The target is a Mutator family transposase from Lactobacillales.

Target sequence: MPQENNASWSTLLDKLQNQGIQQVSLVVTDGFKGLEQIISQAYPLAKQQCCLIHISRNLASKVKRADRAVILGQFKMIYRAENLEMAVQALEDFLAEWKLKYRKVMESLEKTDNLLTFYQFPYQIWHSMYSTNLIESLNKEIKH

Starting nanobody, numbered sequentially like the target: EVQLVESGGGLVQAGGSLRLSCVASGIDIDDDILAWYRQPPGNERDWVATIVFGYIKYADSVKGRFTVSRDNAKNTLYLQMNSLEPEDTATYYCWDLDTRIWGQGTLVTVSS

Predicted starting complex, target first:
């Protein structure tokens, strides 16, 4: 995915500022080291959200094929929960279920800041956090 | 136009089985979050089961007795109900999260 590269994100931020965009409430990132600081310097009041599609792709690549459809379905239930409280509970249950089989993957996800930040915003923007283009590509990979 | 049409309801004796169908049009059920709900007479709708990708979750009250499946070629969601009890009497609905569309429902009556 072209927007997963931190160089691509830094270039995009430069373009947005050069075009005069001065106020941003929420920024979606791939979580690359150092990107959070670049964004905080450019838009110090913005909250940050990890790209859920990027997280989903990483989960799919790090688990066995037999578990992939179940894990991605459970992860979708987390970001499609009714509210933050239910999402946190679903995340805790998900981590506990897979911790023994995929310890490093689940520990990495557990330590991910900004996974559920978008729940702090009005529900009207939640759909934008799960872009359909990449999800459709992951669905095709799962079906094969 | 998006539609969900449930069928397969009817009268069944306790201990019996029924299979409900939900035929979808205007959406592709492959990657949507789909659910079964039921509304007992005079009560609120209760969640029964959810399916998304390869993940299926059941309400505790139906776990082990009900099975959700789908046929992507027919764009149809199924609910197989076994070991039915009088408490399972309800109108059963399918529901799609992305469109927030409900079906019209299909009545299941379980006699003792």
């Amino acid at each position: 995915m072209p927007q997963e590269n931190n160089a691509s994100w830094s270039t995009l931020l430069d373009k947005l500022q050069n075009q005069g965009i001065q106020q941003v409430s929420l920024v979606v990132t791939d979580g690359f080291k150092g990107l959070e600081q670049i964004i905080s310097q450019a838009y110090p009041l913005a909250k940050q959200q990890c790209c859920l599609i990027h997280i989903s792709r990483n989960l799919a690549s790090k688990v066995k094929r037999a578990d992939r459809a179940v894990i991605l379905g459970q992860f979708k239930m987390i970001y499609r929960a009714e509210n933050l409280e239910m999402a946190v509970q679903a995340l805790e249950d998900f981590l506990a279920e897979w911790k023994l089989k995929y310890r490093k993957v689940m520990e990495s996800l557990e330590k991910t800041d900004n996974l559920l930040t978008f729940y702090q915003f009005p529900y009207q923007i939640w759909h934008s956090m799960y872009s359909t283009n990449l999800i459709e590509s992951l669905n095709k990979e799962i079906k094969h | 136009e998006v539609q969900l049409v449930e069928s397969g309801g009817g009268l069944v004796q306790a201990g019996g089985s029924l299979r409900l169908s939900c035929v979808a049009s205007g959406i592709d059920i492959d990657d949507d979050i789909l659910a079964w709900y039921r509304q007992p007479p005079g009560n609120e709708r209760d969640w029964v089961a959810t399916i998304v990708f390869g993940y299926i979750k059941y309400a505790d009250s139906v776990k082990g007795r009900f099975t959700v499946s789908r046929d992507n070629a027919k764009n149809t969601l199924y609910l197989q109900m076994n070991s039915l009890e009088p408490e399972d009497t309800a109108t059963y609905y399918c529901w799609d999260l992305d469109t927030r569309i409900w079906g019209q429902g299909t009545l299941v009556t379980v006699s003792s």

All structures and binding effects described here come from computation, and none has been measured.

## Candidate 1: D31E and D98W

Q: Binder D31 hydrogen-bonds to target N139 and, through backbone, to K76, while binder D98 forms a salt bridge with target R80. How do D31E and D98W compare with the starting design, our first reference?

A: The pair probably underperforms the reference, which stays. No reliable bound structure emerges. Tryptophan replaces the charge that complemented R80 with bulk, and glutamate may overreach the partners of D31. Either could be responsible.

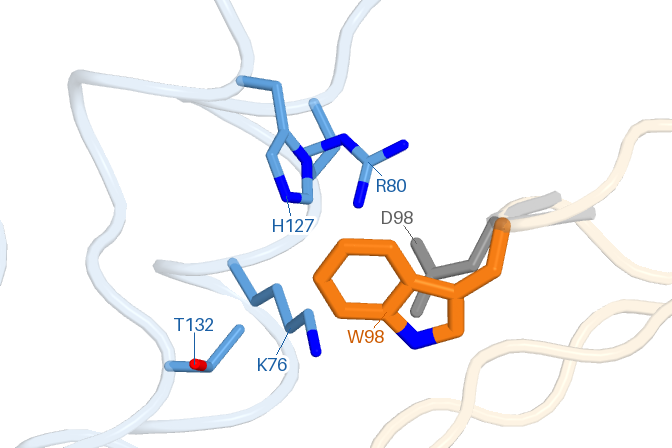
D98W is overlaid on the earlier pose near target K76, R80, H127 and T132, with the old side chain gray, the new one orange and target residues blue. Each close-up shows one of several predicted models, with close polar atoms joined by dashes; the discussion ignores those that don't recur across predictions.

## Candidate 2: F53L

Q: F53, in the binder's CDR2 loop, rests against target L72, G73, K76 and N139. Would the F53L variant outcompete the reference?

A: Yes, it is predicted to win by a large margin and becomes the reference. L53 keeps L72 and G73 but gives up K76 and N139. Leucine is still hydrophobic, and it may let the loop sit against this helix more comfortably than a broad ring does. Touching more residues need not mean a better fit.

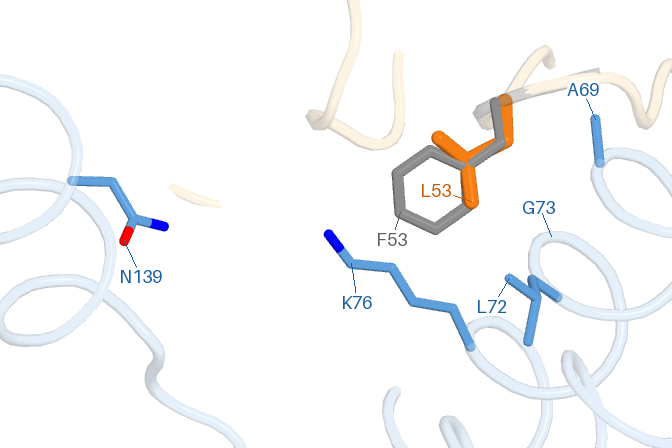
F53L is shown with target A69, L72, G73, K76 and N139.

## Candidate 3: L53N

Q: Binder L53 now lies against target L72 and G73. Does L53N sacrifice predicted binding strength?

A: Yes, a great deal, and L53 stays. The variant cannot be placed on the target with confidence. Asparagine is roughly leucine's shape, but its amide needs hydrogen-bond partners, which this nonpolar patch probably lacks.

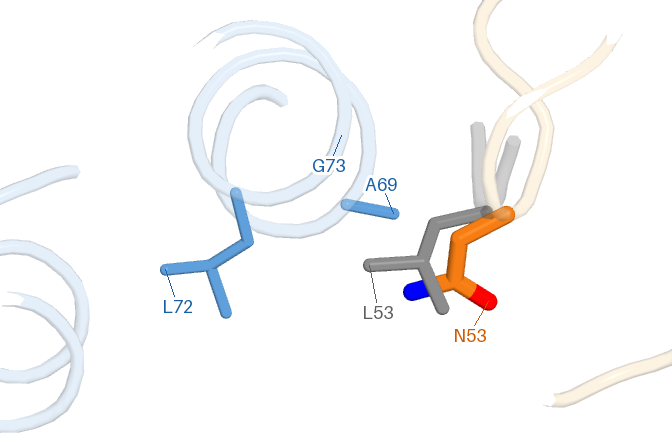
L53N is overlaid on the earlier pose beside target A69, L72 and G73.

## Candidate 4: I33P and V52D

Q: Binder I33, in CDR1, contacts target K76, M77 and R80, and binder V52, in CDR2, contacts G73, K76 and M77. Do I33P and V52D weaken the modelled interaction?

A: Yes, severely, so neither is kept. The bound arrangement becomes uncertain. Proline may distort the backbone at 33, while aspartate brings a charge to the greasy M77 side chain. Their effects cannot be separated here.

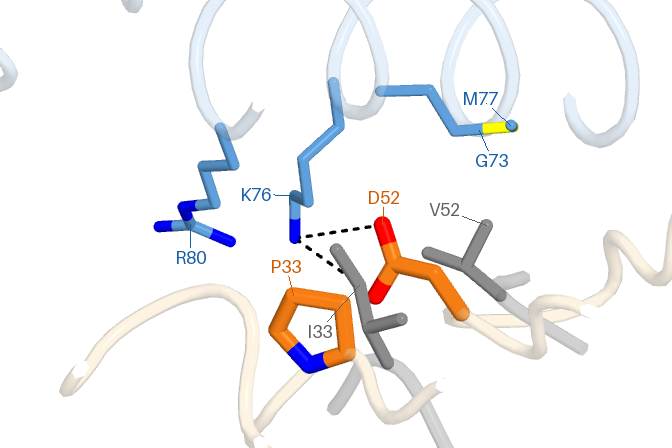
V52D and I33P appear with target G73, K76, M77 and R80.

## Candidate 5: D30E

Q: Binder D30, in CDR1, formed a salt bridge with target K143 at the start but has no stable partner in the reference. Hypothetically, would D30E make binding worse or better?

A: Neither, by prediction, and the reference stands. E30 reaches K143, adding a salt bridge, a backbone hydrogen bond and some packing. An exposed charge pair competes with water, which may explain why these contacts bring no clear gain.

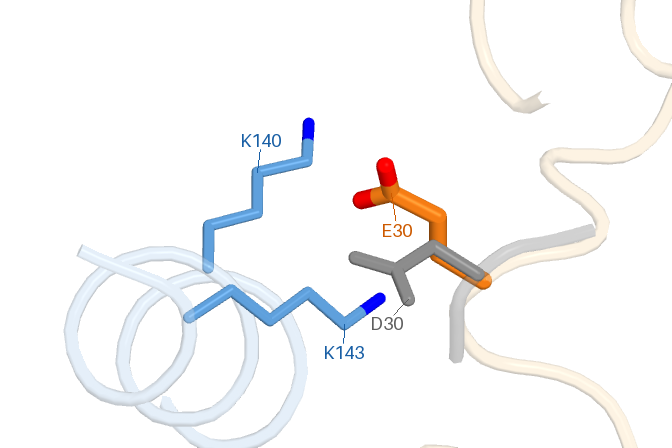
D30E is shown near target K140 and K143.

## Candidate 6: G54V and D98G

Q: Binder G54 makes a backbone-to-backbone hydrogen bond with target A69, and D98, in CDR3, now pairs with both K76 and R80 of the target. How do G54V and D98G affect the binder?

A: The variant probably falls far below the reference and is dropped. It has no dependable bound structure. Valine could crowd the close approach to A69, and glycine at 98 cannot form salt bridges. Either or both may account for the loss.

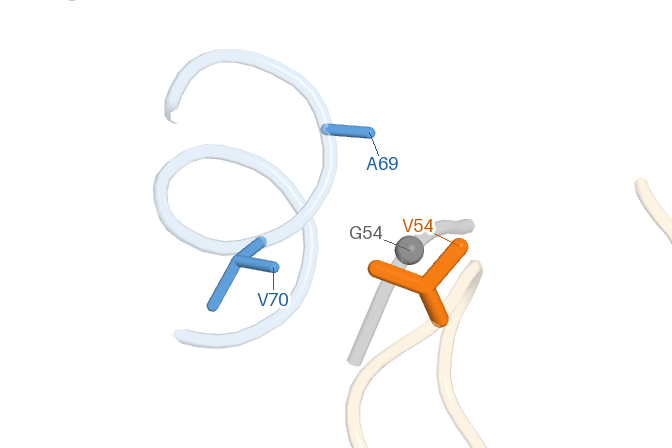
G54V is shown beside target A69 and V70.

## Candidate 7: V52P

Q: Binder V52 sits against target G73, K76 and M77. Would V52P outcompete the reference?

A: No, it would plausibly lose by a wide margin, so V52 remains. No convincing complex is predicted. Proline is similar in size and also nonpolar, but it restricts the backbone and removes its amide hydrogen, possibly misshaping CDR2.

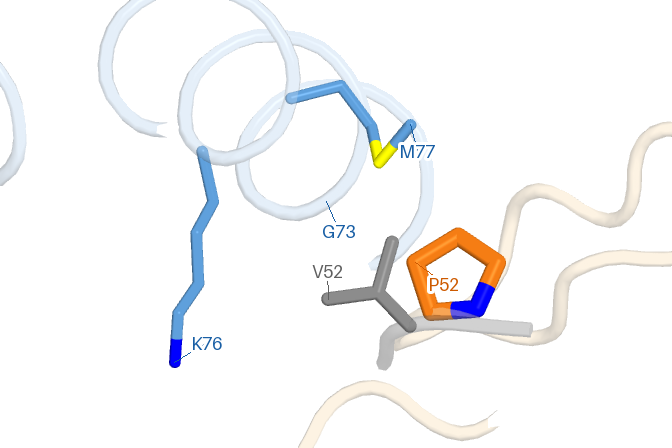
V52P is overlaid on the earlier pose with target G73, K76 and M77.

## Candidate 8: I33E and L97Y

Q: Binder I33 spans target K76, M77 and R80, while L97, in CDR3, leans on R80. Do I33E and L97Y sacrifice binding strength?

A: Yes, predicted strength drops, and both are discarded. E33 forms a salt bridge with R80 but loses the packing that isoleucine supplied, and Y97 still lies against R80. The new charge pair may be a poor trade for covering M77, although tyrosine could also contribute to the decline.

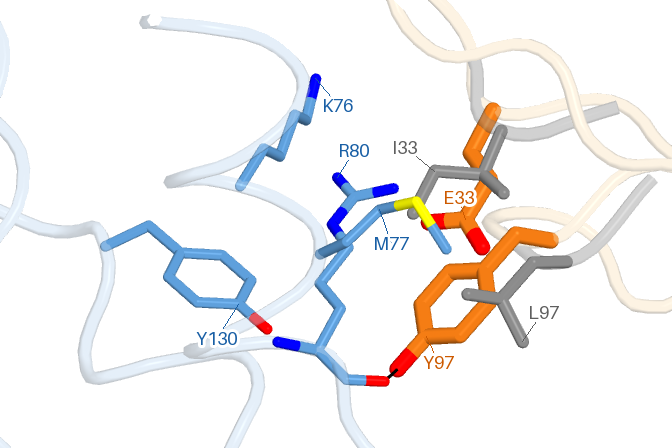
I33E and L97Y appear with target K76, M77, R80 and Y130.

## Candidate 9: I33L

Q: Binder I33 fits against target K76, M77 and R80. Does I33L weaken the interaction?

A: Yes, it is predicted to weaken greatly, and I33 is retained. The variant finds no well-defined position on the target. Leucine has the same atoms as isoleucine but branches farther from the backbone, which suggests that this site depends on shape as well as hydrophobicity.

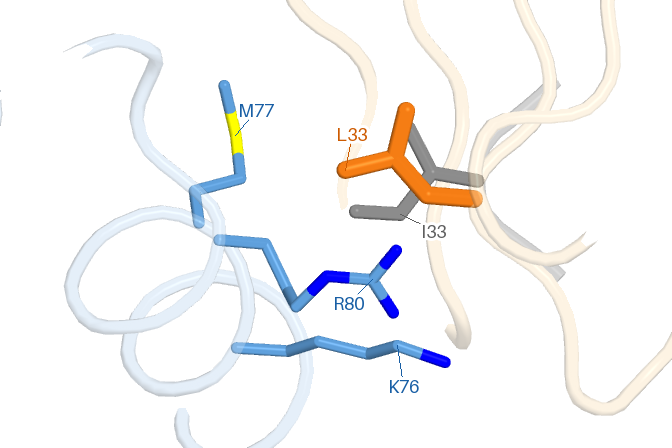
I33L is shown with target K76, M77 and R80.

## Candidate 10: L53H

Q: Binder L53 covers target L72 and G73. Hypothetically, would L53H make the binder worse or better?

A: Much worse, by prediction, so the reference is unchanged. How the variant would bind is unresolved. Histidine combines a flat ring, like phenylalanine's, with polarity, like asparagine's, and neither seems to suit this patch as well as leucine.

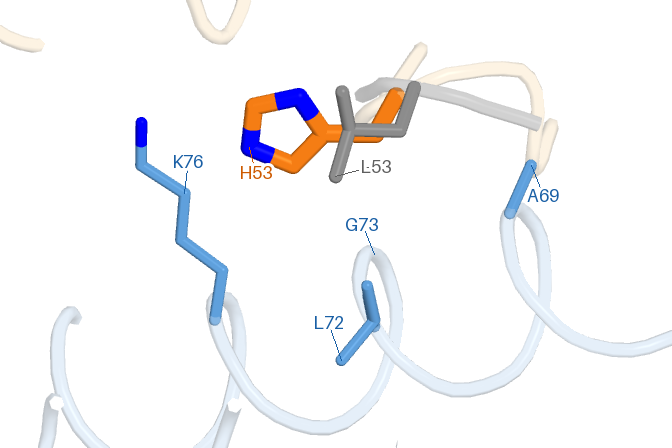
L53H is overlaid on the earlier pose near target A69, L72, G73 and K76.

## Candidate 11: L97Q

Q: Binder L97 rests on target R80. How does L97Q affect the binder relative to the reference?

A: It probably outperforms the reference, and it is carried forward. Q97 only grazes R80, so the contacts do not explain the gain. A polar amide may simply be more comfortable than leucine in a partly exposed spot beside a charged residue.

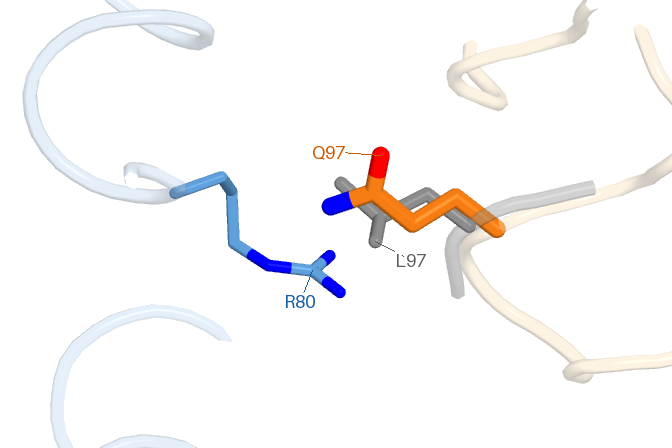
L97Q is shown beside target R80.

## Candidate 12: Y55H

Q: Binder Y55, in CDR2, lies across target V70, G73, Q74 and M77. Would Y55H outcompete the reference, which now carries F53L and L97Q?

A: No, it is expected to lose heavily, and Y55 stays. No trustworthy bound structure results. Histidine's smaller, more polar ring probably cannot cover the stretch of helix between V70 and M77 as tyrosine does.

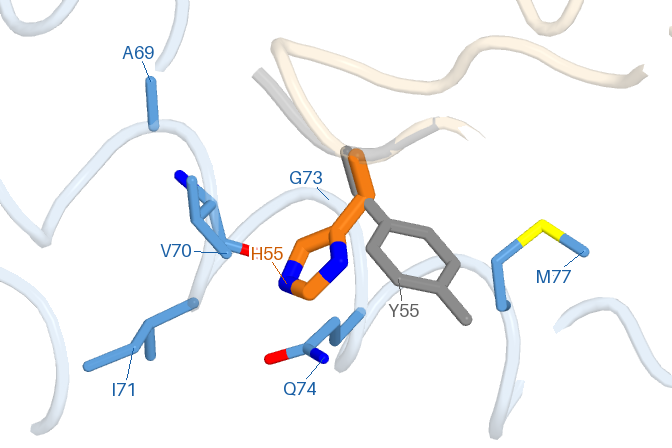
Y55H is overlaid on the earlier pose with target A69, V70, I71, G73, Q74 and M77.

## Candidate 13: L53V

Q: Binder L53 still contacts target L72 and G73. Does L53V sacrifice predicted binding strength?

A: Yes, substantially, and leucine is kept. The modelled complex is unreliable. Valine is hydrophobic but shorter and branched next to the backbone, so it may fall short of L72. With phenylalanine also inferior, the site appears selective for leucine's size and shape.

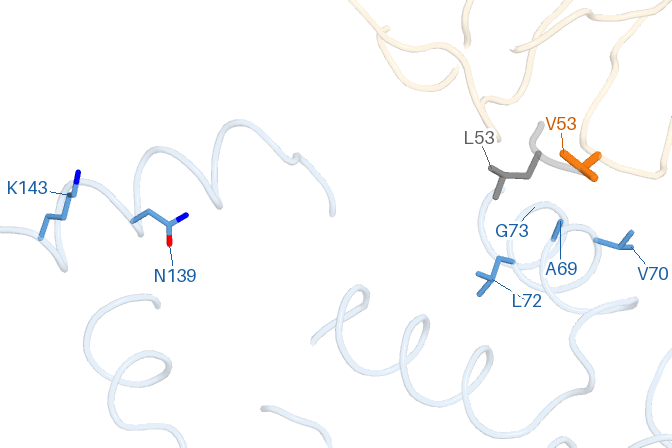
L53V appears with target A69, V70, L72, G73, N139 and K143.

## Candidate 14: D30E and T99N

Q: Neither binder D30, in CDR1, nor T99, in CDR3, touches the target consistently. Do D30E and T99N weaken the interaction?

A: No, the predicted interaction tightens, and the pair enters the reference. Neither E30 nor N99 has a lasting target contact, so the contacts leave the gain unexplained. D30E alone was neutral earlier, which hints at a role for T99N, but that test preceded L97Q and T99N is never tried alone.

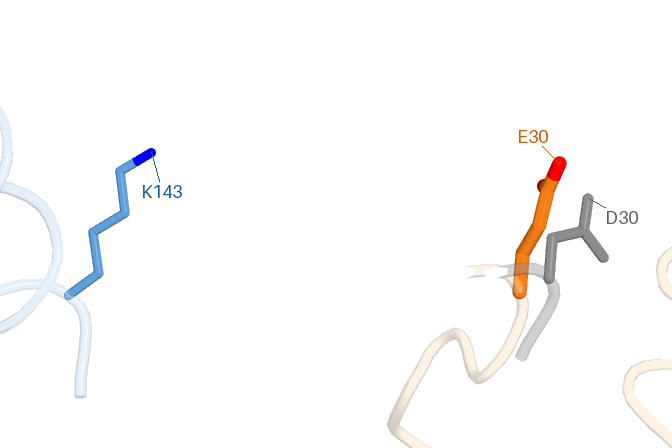
D30E is shown near target K143.

## Candidate 15: I33Q and G54A

Q: Binder I33 packs against target K76, M77 and R80, and the backbone of G54 bonds to that of target A69. Hypothetically, would I33Q and G54A make binding worse or better?

A: Far worse, by prediction, and neither is adopted. Q33 retains only M77, and A54 touches A69 and V70 but loses the backbone hydrogen bond. Binder Q97 gains a hydrogen bond to target E82, which evidently does not compensate. Poorer packing at 33, a displaced loop at 54, or both could be the cause.

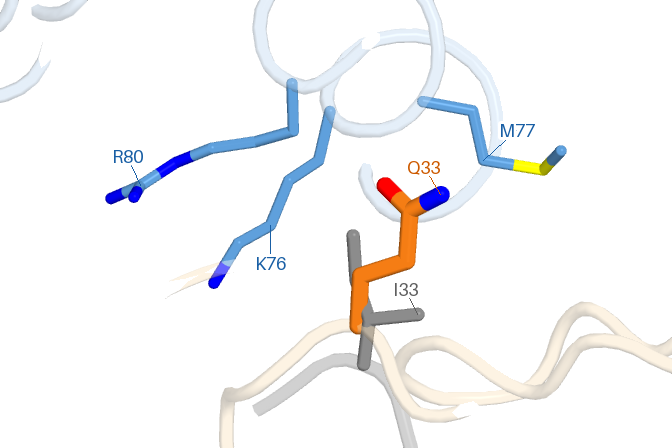
I33Q is shown with target K76, M77 and R80.

## What this target wants from a binder

The best design is candidate 14, carrying D30E, F53L, L97Q and T99N. It is predicted to bind far better than the starting nanobody, with moderate confidence in the modelled interface.

Final sequence: EVQLVESGGGLVQAGGSLRLSCVASGIDIEDDILAWYRQPPGNERDWVATIVLGYIKYADSVKGRFTVSRDNAKNTLYLQMNSLEPEDTATYYCWDQDNRIWGQGTLVTVSS

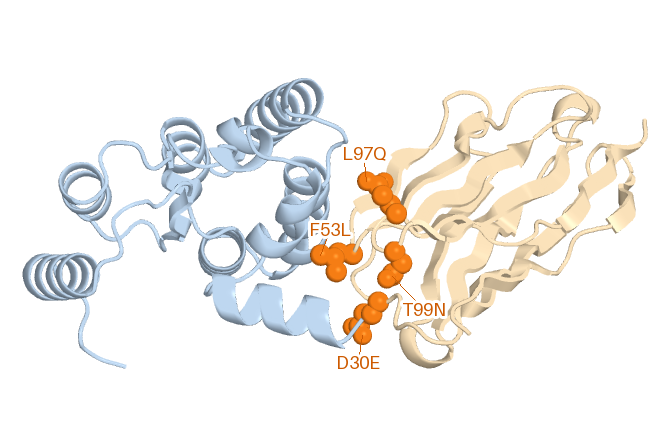
The whole final complex shows the target in pale blue and the binder in pale orange, with side chains that differ from the start as orange spheres.

The predictions favor closely fitted, largely nonpolar packing along the helical target surface from A69 to R80. On the binder, that means leucine at 53 against target L72 and G73, a broad tyrosine ring at 55 across V70 to M77, and the branched I33 and V52, together with T50, around M77. Glycine at 54 appears to allow the backbone bond to A69, though it was only replaced alongside other substitutions.

Around this core, the predictions favor polar residues. Binder D98 pairs with target K76 and R80, and D31 makes a backbone hydrogen bond with K76, although neither was changed alone. Glutamine is preferred to leucine at 97, and in the final model it hydrogen-bonds to the backbone of R80. E30 and N99 help as a pair without any steady contact.

The predictions argue against proline at 52, a shorter, aromatic or polar residue at 53, histidine at 55, and even leucine at 33. They also give little reason to chase extra salt bridges, especially at the cost of packing in the core.